User: Which surface of Bacillales ferrochelatase does this antibody Fv cover?

Target: MRGIVLLNPNYKIGDLHTNESFAIQKIVTDKYMEEKNISPVILNPYQIHLYYTIPHELLFNLQNRKTDQIDCLVLHSPETIERFIYIYPEKWLELCGYFKEIISVATQTPVRKYEAN

Starting Fv: VH: EVQLVQSGAEVKKPGASVKVSCKASGYTLKDSVMHWVRQAPGQGLEWIGGIAVGFGLKKYRQKFQGRVTMTADTSTSTVYMELSSLRSEDTAVYYCARKGYEKIGGRRAYMIDVWGQGTLVTVSS VL: DVQVTQSPSSLSASVGDRVTITCRSSQSLIGELGENLLSWYLHKPGKAPQLLIYEASIRESGVPDRFSGSGSGTDFTLTISSLQPEDFATYYCMQINRLPFTFGQGTKVEIK

The predicted pose of the binder on its target:
Amino acid sequence: MRGIVLLNPNYKIGDLHTNESFAIQKIVTDKYMEEKNISPVILNPYQIHLYYTIPHELLFNLQNRKTDQIDCLVLHSPETIERFIYIYPEKWLELCGYFKEIISVATQTPVRKYEAN
Amino acid sequence: EVQLVQSGAEVKKPGASVKVSCKASGYTLKDSVMHWVRQAPGQGLEWIGGIAVGFGLKKYRQKFQGRVTMTADTSTSTVYMELSSLRSEDTAVYYCARKGYEKIGGRRAYMIDVWGQGTLVTVSS
Amino acid sequence: DVQVTQSPSSLSASVGDRVTITCRSSQSLIGELGENLLSWYLHKPGKAPQLLIYEASIRESGVPDRFSGSGSGTDFTLTISSLQPEDFATYYCMQINRLPFTFGQGTKVEIK
């Protein structure tokens, strides 16, 4: 099973500072990847981190790589992507089309996948 | 052509609830976000919240948290906004509005472009 | 929350006048793609708000060319180059860069 992790360094979990929230997002998603035996996908061979933080950059890389559909996109929670969804809904629909499944670890509920078209 | 058609005017007593409908045509409802905005008499426009229909994500302005519920029925292409525990200050025209886009050169520009006709909700003692 | 403040709150002008309305944001409205996520609306009683300008400066299709928008970041301007009788209305700017989305308080334009 192959996946991509998308984190939001500007999201606040409850009353936490953003740096604490980001650390929690990393821990929770890393634990999920390990427990479910999900191999991270690397779209750029010079990638420093095994995760993304910019949805536009992730979409751009996916569009340029012409890769097969990836098994999952892993998020901490739906709220970590809500700004992107509300501001750029057509781009979110397009991003979802590259994945078989969208996973929110904090809810442990698959997000409905949009068909790309 | 994209259209949003809202339910008719309502008169309610304080403490009641109102459920306003917004029927969408000319696009796929689950592909976008539907927003709700109101204007009370003598006041400006106020964003109430929105629903990302295909994602099931709902966001409400904090002052409405606990009193507002937004739902959608994709089989009828209709979004609903329910406001409970009505007060006289909830008297307003309520609008649904969708997030759309326009193609500009090699990119998309996003804006709230199409609005429903508005629904007057009157809360009177 | 992002606060958006319009100036003036109201104005009176004659047909043919140049009208300028300003909108100031408490935070930058530059989106992740470098765009200014600010729109201008015209609103008349009993009608839905009408989109005039999006991304600070782009005119919506079908909007007369006497309407123009400018500005970047936190400071924005709507200009009506030659006011017409149908232009008396309340004008709103709206930011869509951060949730909750917020409007300016409105500018009422009255024809003398």

Model: Mainly a helical stretch from Pro78 to Glu94, where the hydrophobic Ile85, Tyr86, Ile87 and Tyr88 are flanked by the charged Glu82, Arg83 and Glu90. The light chain also reaches His56. Antibody residues are marked heavy or light, all others belong to the target, and numbering is sequential along each chain. Every structure and outcome here is computed, not measured. Each round is compared with the best design so far, called the reference.

User: What does light E32D do?

Model: Predicted binding is much stronger, and this becomes the reference. In CDR-L1, light Asp32 keeps the glutamate's salt bridge to Arg83 and hydrogen bonds to His56 and Tyr88, and adds packing against Tyr88. Heavy Lys59 also settles against Glu82. The shorter acid probably fits the same polar site with less flexibility.

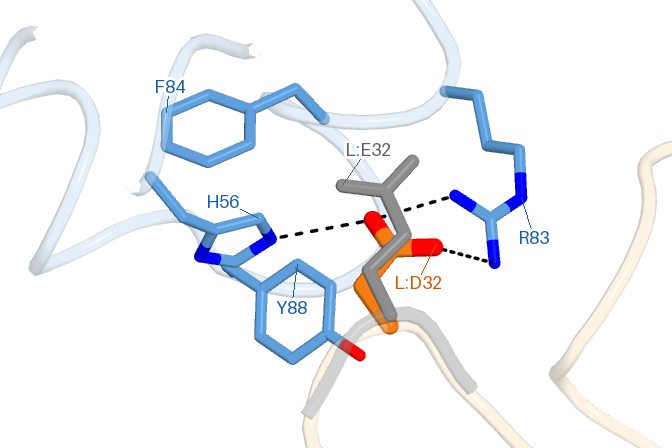
Light E32D near His56, Arg83 and Tyr88, with the old side chain gray, the new one orange and target residues blue. Only one of the repeated predictions is pictured each time, with dashes for its possible hydrogen bonds; the text follows the consensus of the predictions, so the two can differ.

User: And heavy L57K/K59Y?

Model: It ranks far lower. In the reference, both CDR-H2 residues lie against Glu82 and Tyr86, and heavy Lys59 forms a salt bridge with Glu82. The variant cannot be placed reliably, so disruption of that arrangement is only a plausible cause.

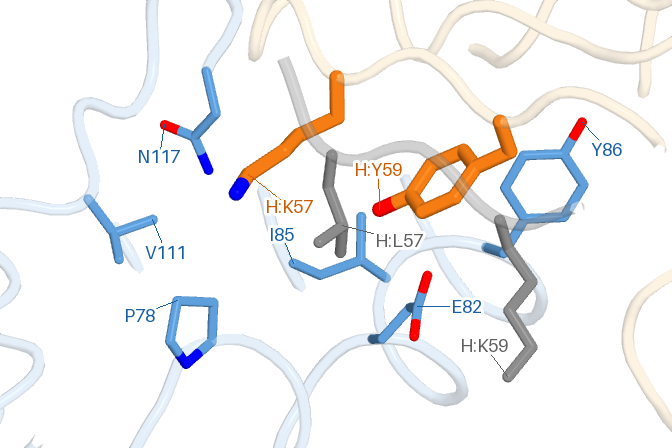
Heavy L57K/K59Y beside Glu82, Ile85 and Tyr86.

User: What about heavy Y101H with light D32H/L37Q?

Model: Computed binding goes down sharply, with no trustworthy model of the complex. Three interactions are at risk: heavy Tyr101's hydrogen bond to Glu90, light Asp32's salt bridge to Arg83, and light Leu37's hydrophobic contact with Ile87. Their shares cannot be separated.

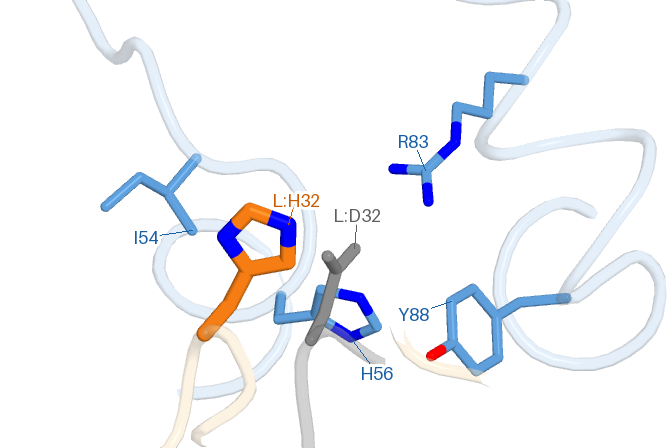
Light D32H among Ile54, His56, Arg83 and Tyr88.

User: How does light L99H fare?

Model: It ranks worse. Light Leu99 in CDR-L3 rests against Glu82 and Tyr86, whereas histidine keeps only Tyr86. Several heavy-chain contacts shift too, including a loss of heavy Lys59's packing with Glu82. Leucine seems to fit here better than a polar ring.

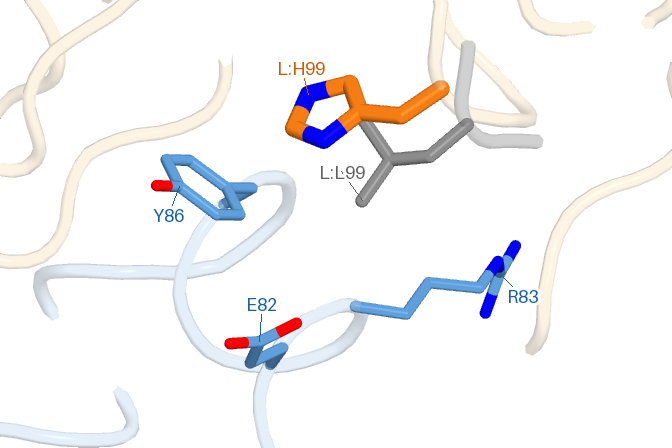
Light L99H next to Glu82, Arg83 and Tyr86.

User: Heavy F55N with light R98Y?

Model: The pair is predicted to be strongly deleterious. It removes light Arg98's positive charge near Arg83, but also the heavy Phe55 ring that meets Trp92 and Arg112. Lost packing may outweigh any relief of repulsion, though the modelled placement is too uncertain to tell.

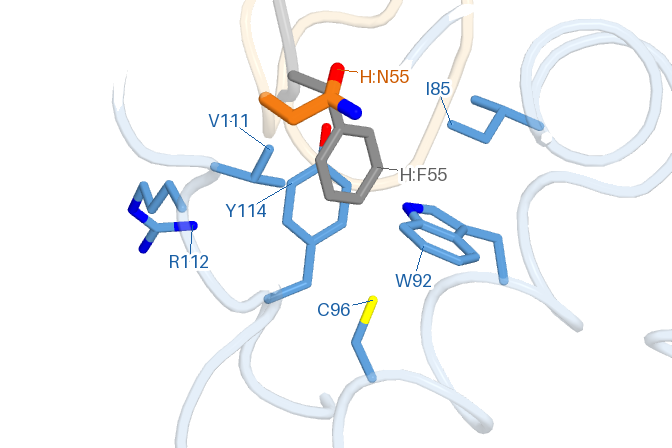
Heavy F55N near Ile85, Trp92 and Arg112.

User: What happens with heavy K59M and light F101V?

Model: Predicted binding is weaker. Heavy Met59 still touches Glu82 and Tyr86, but the salt bridge and the backbone hydrogen bond to Tyr86 disappear, as does heavy Leu57's bond to that tyrosine. Light Val101 loses the phenylalanine's faint contact with Tyr86 and Ile87. Either replacement could contribute.

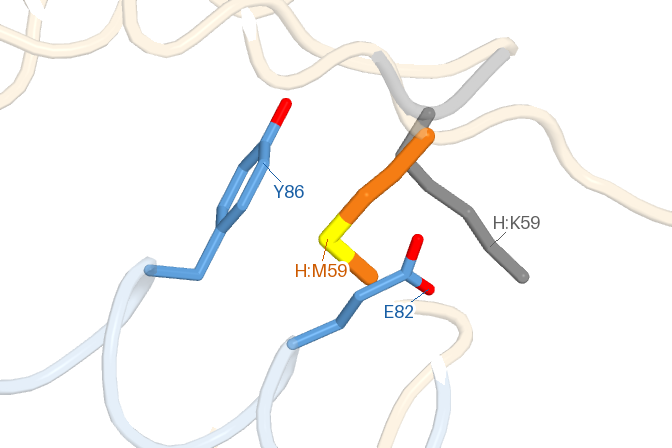
Heavy K59M with Glu82 and Tyr86.

User: And heavy D31T/K99D/Y101S?

Model: This ranks lower. Heavy Thr31 keeps Leu93 and adds Tyr114, but CDR-H3 loosens. Heavy Asp99 only grazes Pro89, where lysine packs against both Ile87 and Pro89, and heavy Ser101 lacks the tyrosine's hydrogen bond to Glu90. Those losses may outweigh the gain.

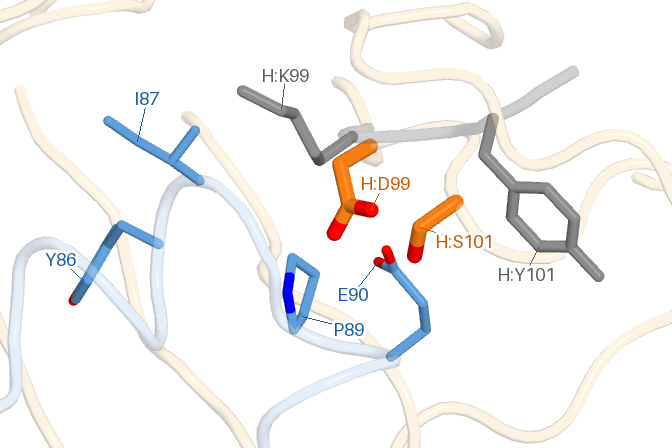
Heavy K99D/Y101S near Ile87, Pro89 and Glu90.

User: What about heavy G54D/F55Y with light L37K?

Model: It ranks far worse and yields no dependable structure. Charges arrive at heavy Gly54, which has no stable target contact, and at light Leu37, which sits against Ile87. Lysine beside that hydrophobic residue could be costly, but neither its effect nor that of the hydroxyl added to heavy Phe55 is isolated.

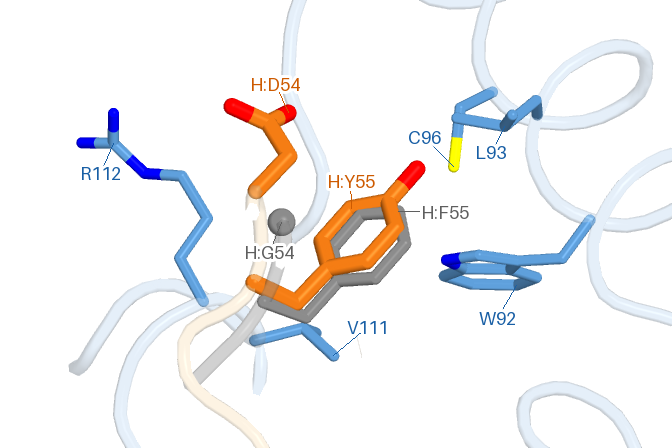
Heavy G54D/F55Y near Trp92, Leu93, Cys96 and Arg112.

User: Heavy K99L alone?

Model: Computed binding goes down. Leucine keeps Pro89 but loses Ile87. Heavy Tyr101 also stops packing against Glu90, while heavy Tyr110 gains a hydrogen bond to that residue's backbone. These mixed changes leave the cause unclear.

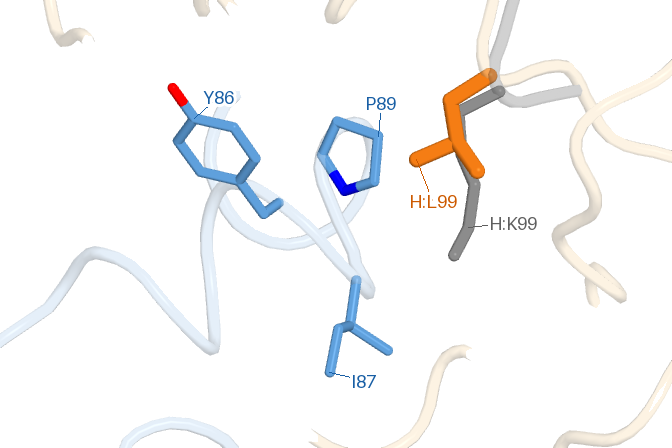
Heavy K99L beside Tyr86, Ile87 and Pro89.

User: What does heavy G54W do?

Model: It is predicted to be beneficial and joins the reference. Where glycine offers no side chain, the indole reaches from CDR-H2 to Leu93, Cys96, Arg112, Lys113 and Tyr114. Covering this partly hydrophobic patch with a broad ring probably explains the gain.

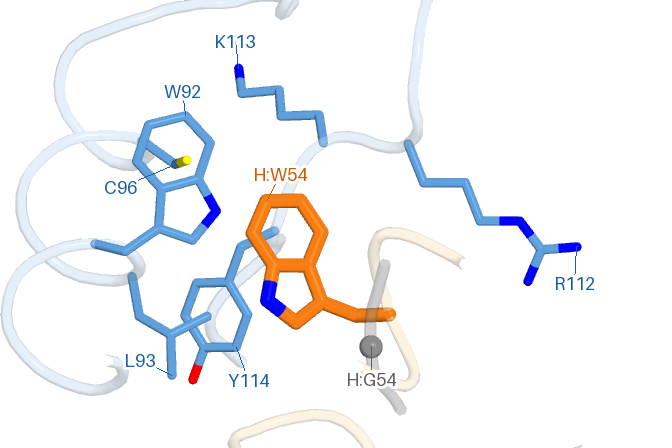
Heavy G54W among Leu93, Cys96, Arg112, Lys113 and Tyr114.

User: How about heavy K59N with light F101L?

Model: Predicted binding is weaker. Heavy Asn59 trades the Glu82 salt bridge for a hydrogen bond, and neither new side chain packs against Tyr86 as its predecessor does. As in the earlier round at these positions, both the charge and the ring are gone, so either may matter.

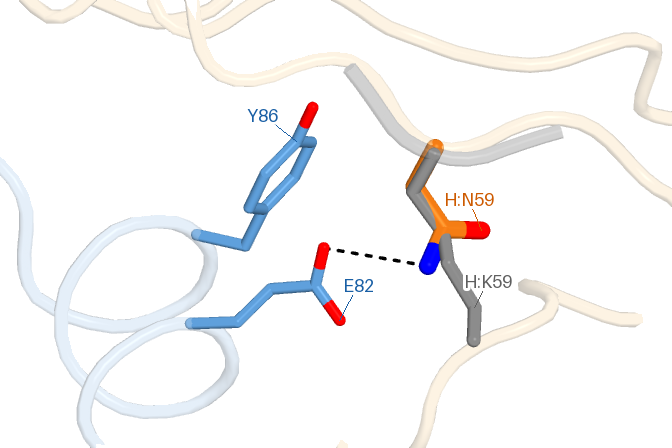
Heavy K59N beside Glu82 and Tyr86.

User: And heavy A52H?

Model: It ranks lower. Heavy Ala52 only brushes Ile85 and Tyr86. Histidine presses against Ile85 and Trp92, but heavy Val33 loses its own contact with Ile85. The larger residue may be crowding a neighbour more than filling a gap.

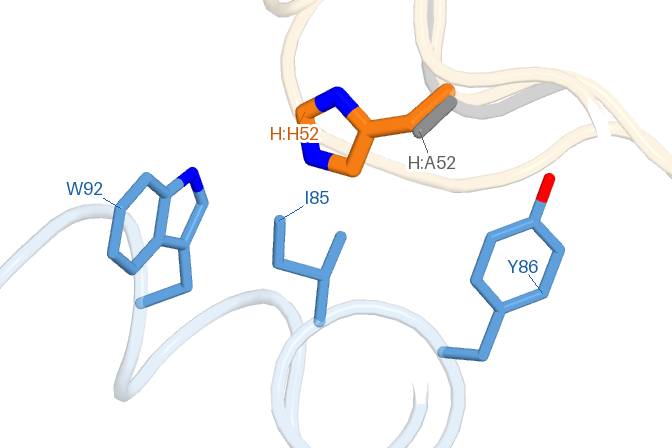
Heavy A52H near Ile85, Tyr86 and Trp92.

User: What comes of heavy Y101S/R108T?

Model: Computed binding goes up, and both replacements are carried forward. Heavy Ser101 hydrogen-bonds to Glu90, which the tyrosine merely lies against in the reference. Heavy Thr108 gives up arginine's salt bridge to Glu94 and scarcely reaches Glu90. The new bond may help, but the same serine fails to form it in the earlier triple replacement, and the contacts explain this gain only partly.

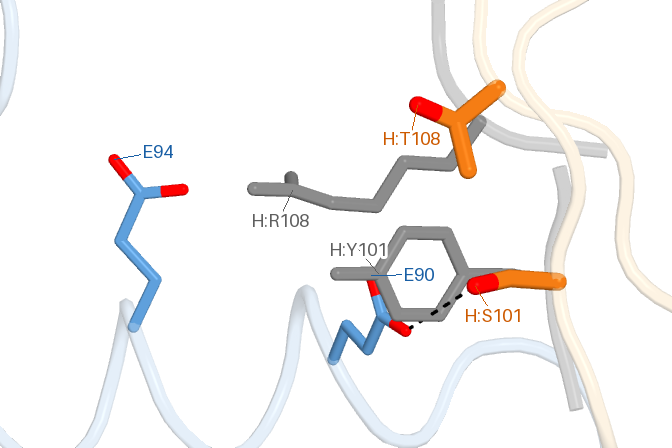
Heavy Y101S/R108T with Glu90 and Glu94.

User: Heavy D31S/W54G with light D32E?

Model: The combination ranks worse. Heavy Gly54 surrenders the tryptophan's packing, and heavy Ser31 loses the aspartate's hydrogen bond to Tyr114. Light Glu32 still meets His56 and Tyr88 but here lacks the Arg83 salt bridge. The decline is consistent with undoing two individually favorable replacements.

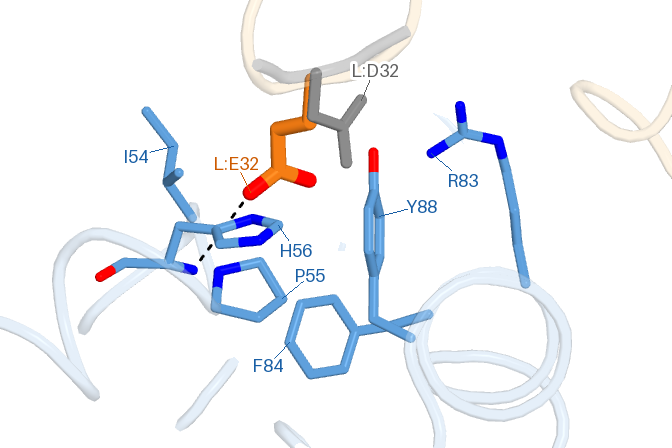
Light D32E near Ile54, His56, Arg83 and Tyr88.

User: What about heavy K30R/F55Y/K99S?

Model: It ranks higher and becomes the reference. Heavy Tyr55 preserves the ring's contacts with Pro78, Ile85, Trp92 and Ile102 and adds a hydrogen bond to Ser104. Heavy Arg30 loses a bond to the Glu115 backbone, while heavy Ser99 loses one to the Tyr86 backbone along with packing against Ile87 and Pro89. The tyrosine is a plausible source of the gain, but it is not tested alone and also appears in a much lower-ranked combination.

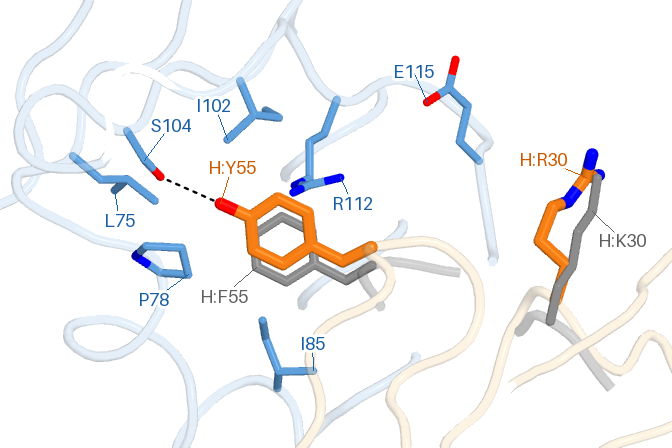
Heavy K30R/F55Y with Pro78, Ile85, Ile102, Ser104 and Glu115.

User: And heavy T108F with light L37M?

Model: Predicted binding is much weaker. Heavy Phe108 makes fuller contact with Glu90 than threonine does, while light Met37 nearly loses leucine's contact with Ile87. A nonpolar ring against a carboxylate may be unfavorable, as may the looser fit at Ile87, though such modest changes hardly explain the size of the drop.

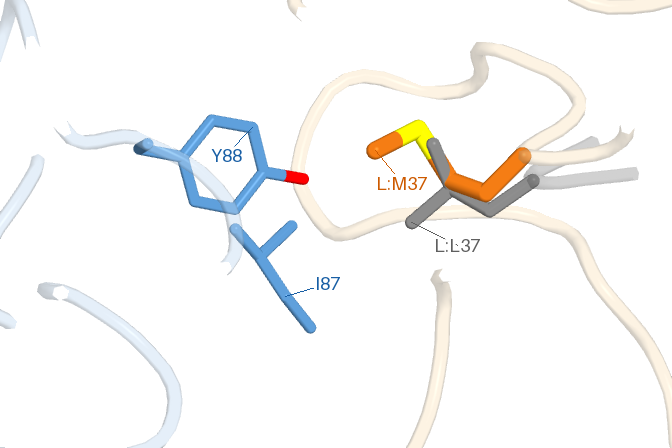
Light L37M beside Ile87 and Tyr88.

User: Which design ranks best overall?

Model: The one carrying heavy K30R/G54W/F55Y/K99S/Y101S/R108T and light E32D. It ranks far higher than the start, and its interface is predicted with confidence.

Sequence: VH: EVQLVQSGAEVKKPGASVKVSCKASGYTLRDSVMHWVRQAPGQGLEWIGGIAVWYGLKKYRQKFQGRVTMTADTSTSTVYMELSSLRSEDTAVYYCARSGSEKIGGRTAYMIDVWGQGTLVTVSS VL: DVQVTQSPSSLSASVGDRVTITCRSSQSLIGDLGENLLSWYLHKPGKAPQLLIYEASIRESGVPDRFSGSGSGTDFTLTISSLQPEDFATYYCMQINRLPFTFGQGTKVEIK

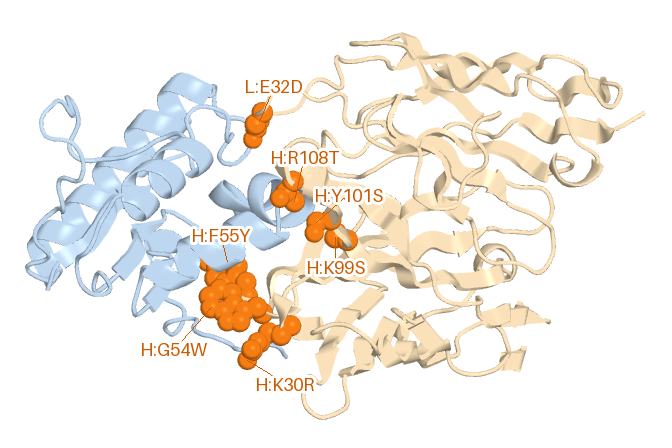
The whole final complex, with the target pale blue, the antibody pale orange and side chains that differ from the start as orange spheres.

User: So what does this target want from a binder?

Model: The predictions favor a snug enclosure of its hydrophobic residues, edged with complementary charges. Heavy Val33, heavy His35, heavy Leu57, light Leu99 and light Phe101 surround Tyr86, which also hydrogen-bonds to the CDR-H2 backbone. Light Leu37 covers Ile87, while light Leu33 and heavy Tyr110 meet Tyr88. A short acid, light Asp32, pairs with Arg83, and a base, heavy Lys59, with Glu82.

They also favor a large aromatic, heavy Trp54, over Leu93 and Tyr114. Heavy Tyr55 near Ser104 and small polar CDR-H3 residues near Glu90 have support only in combinations.

They argue against histidine in place of heavy Ala52 or light Leu99, and against leucine at heavy position 99. Every variant replacing heavy Lys59 or light Leu37 also ranks lower, although always alongside other replacements, so both are best kept.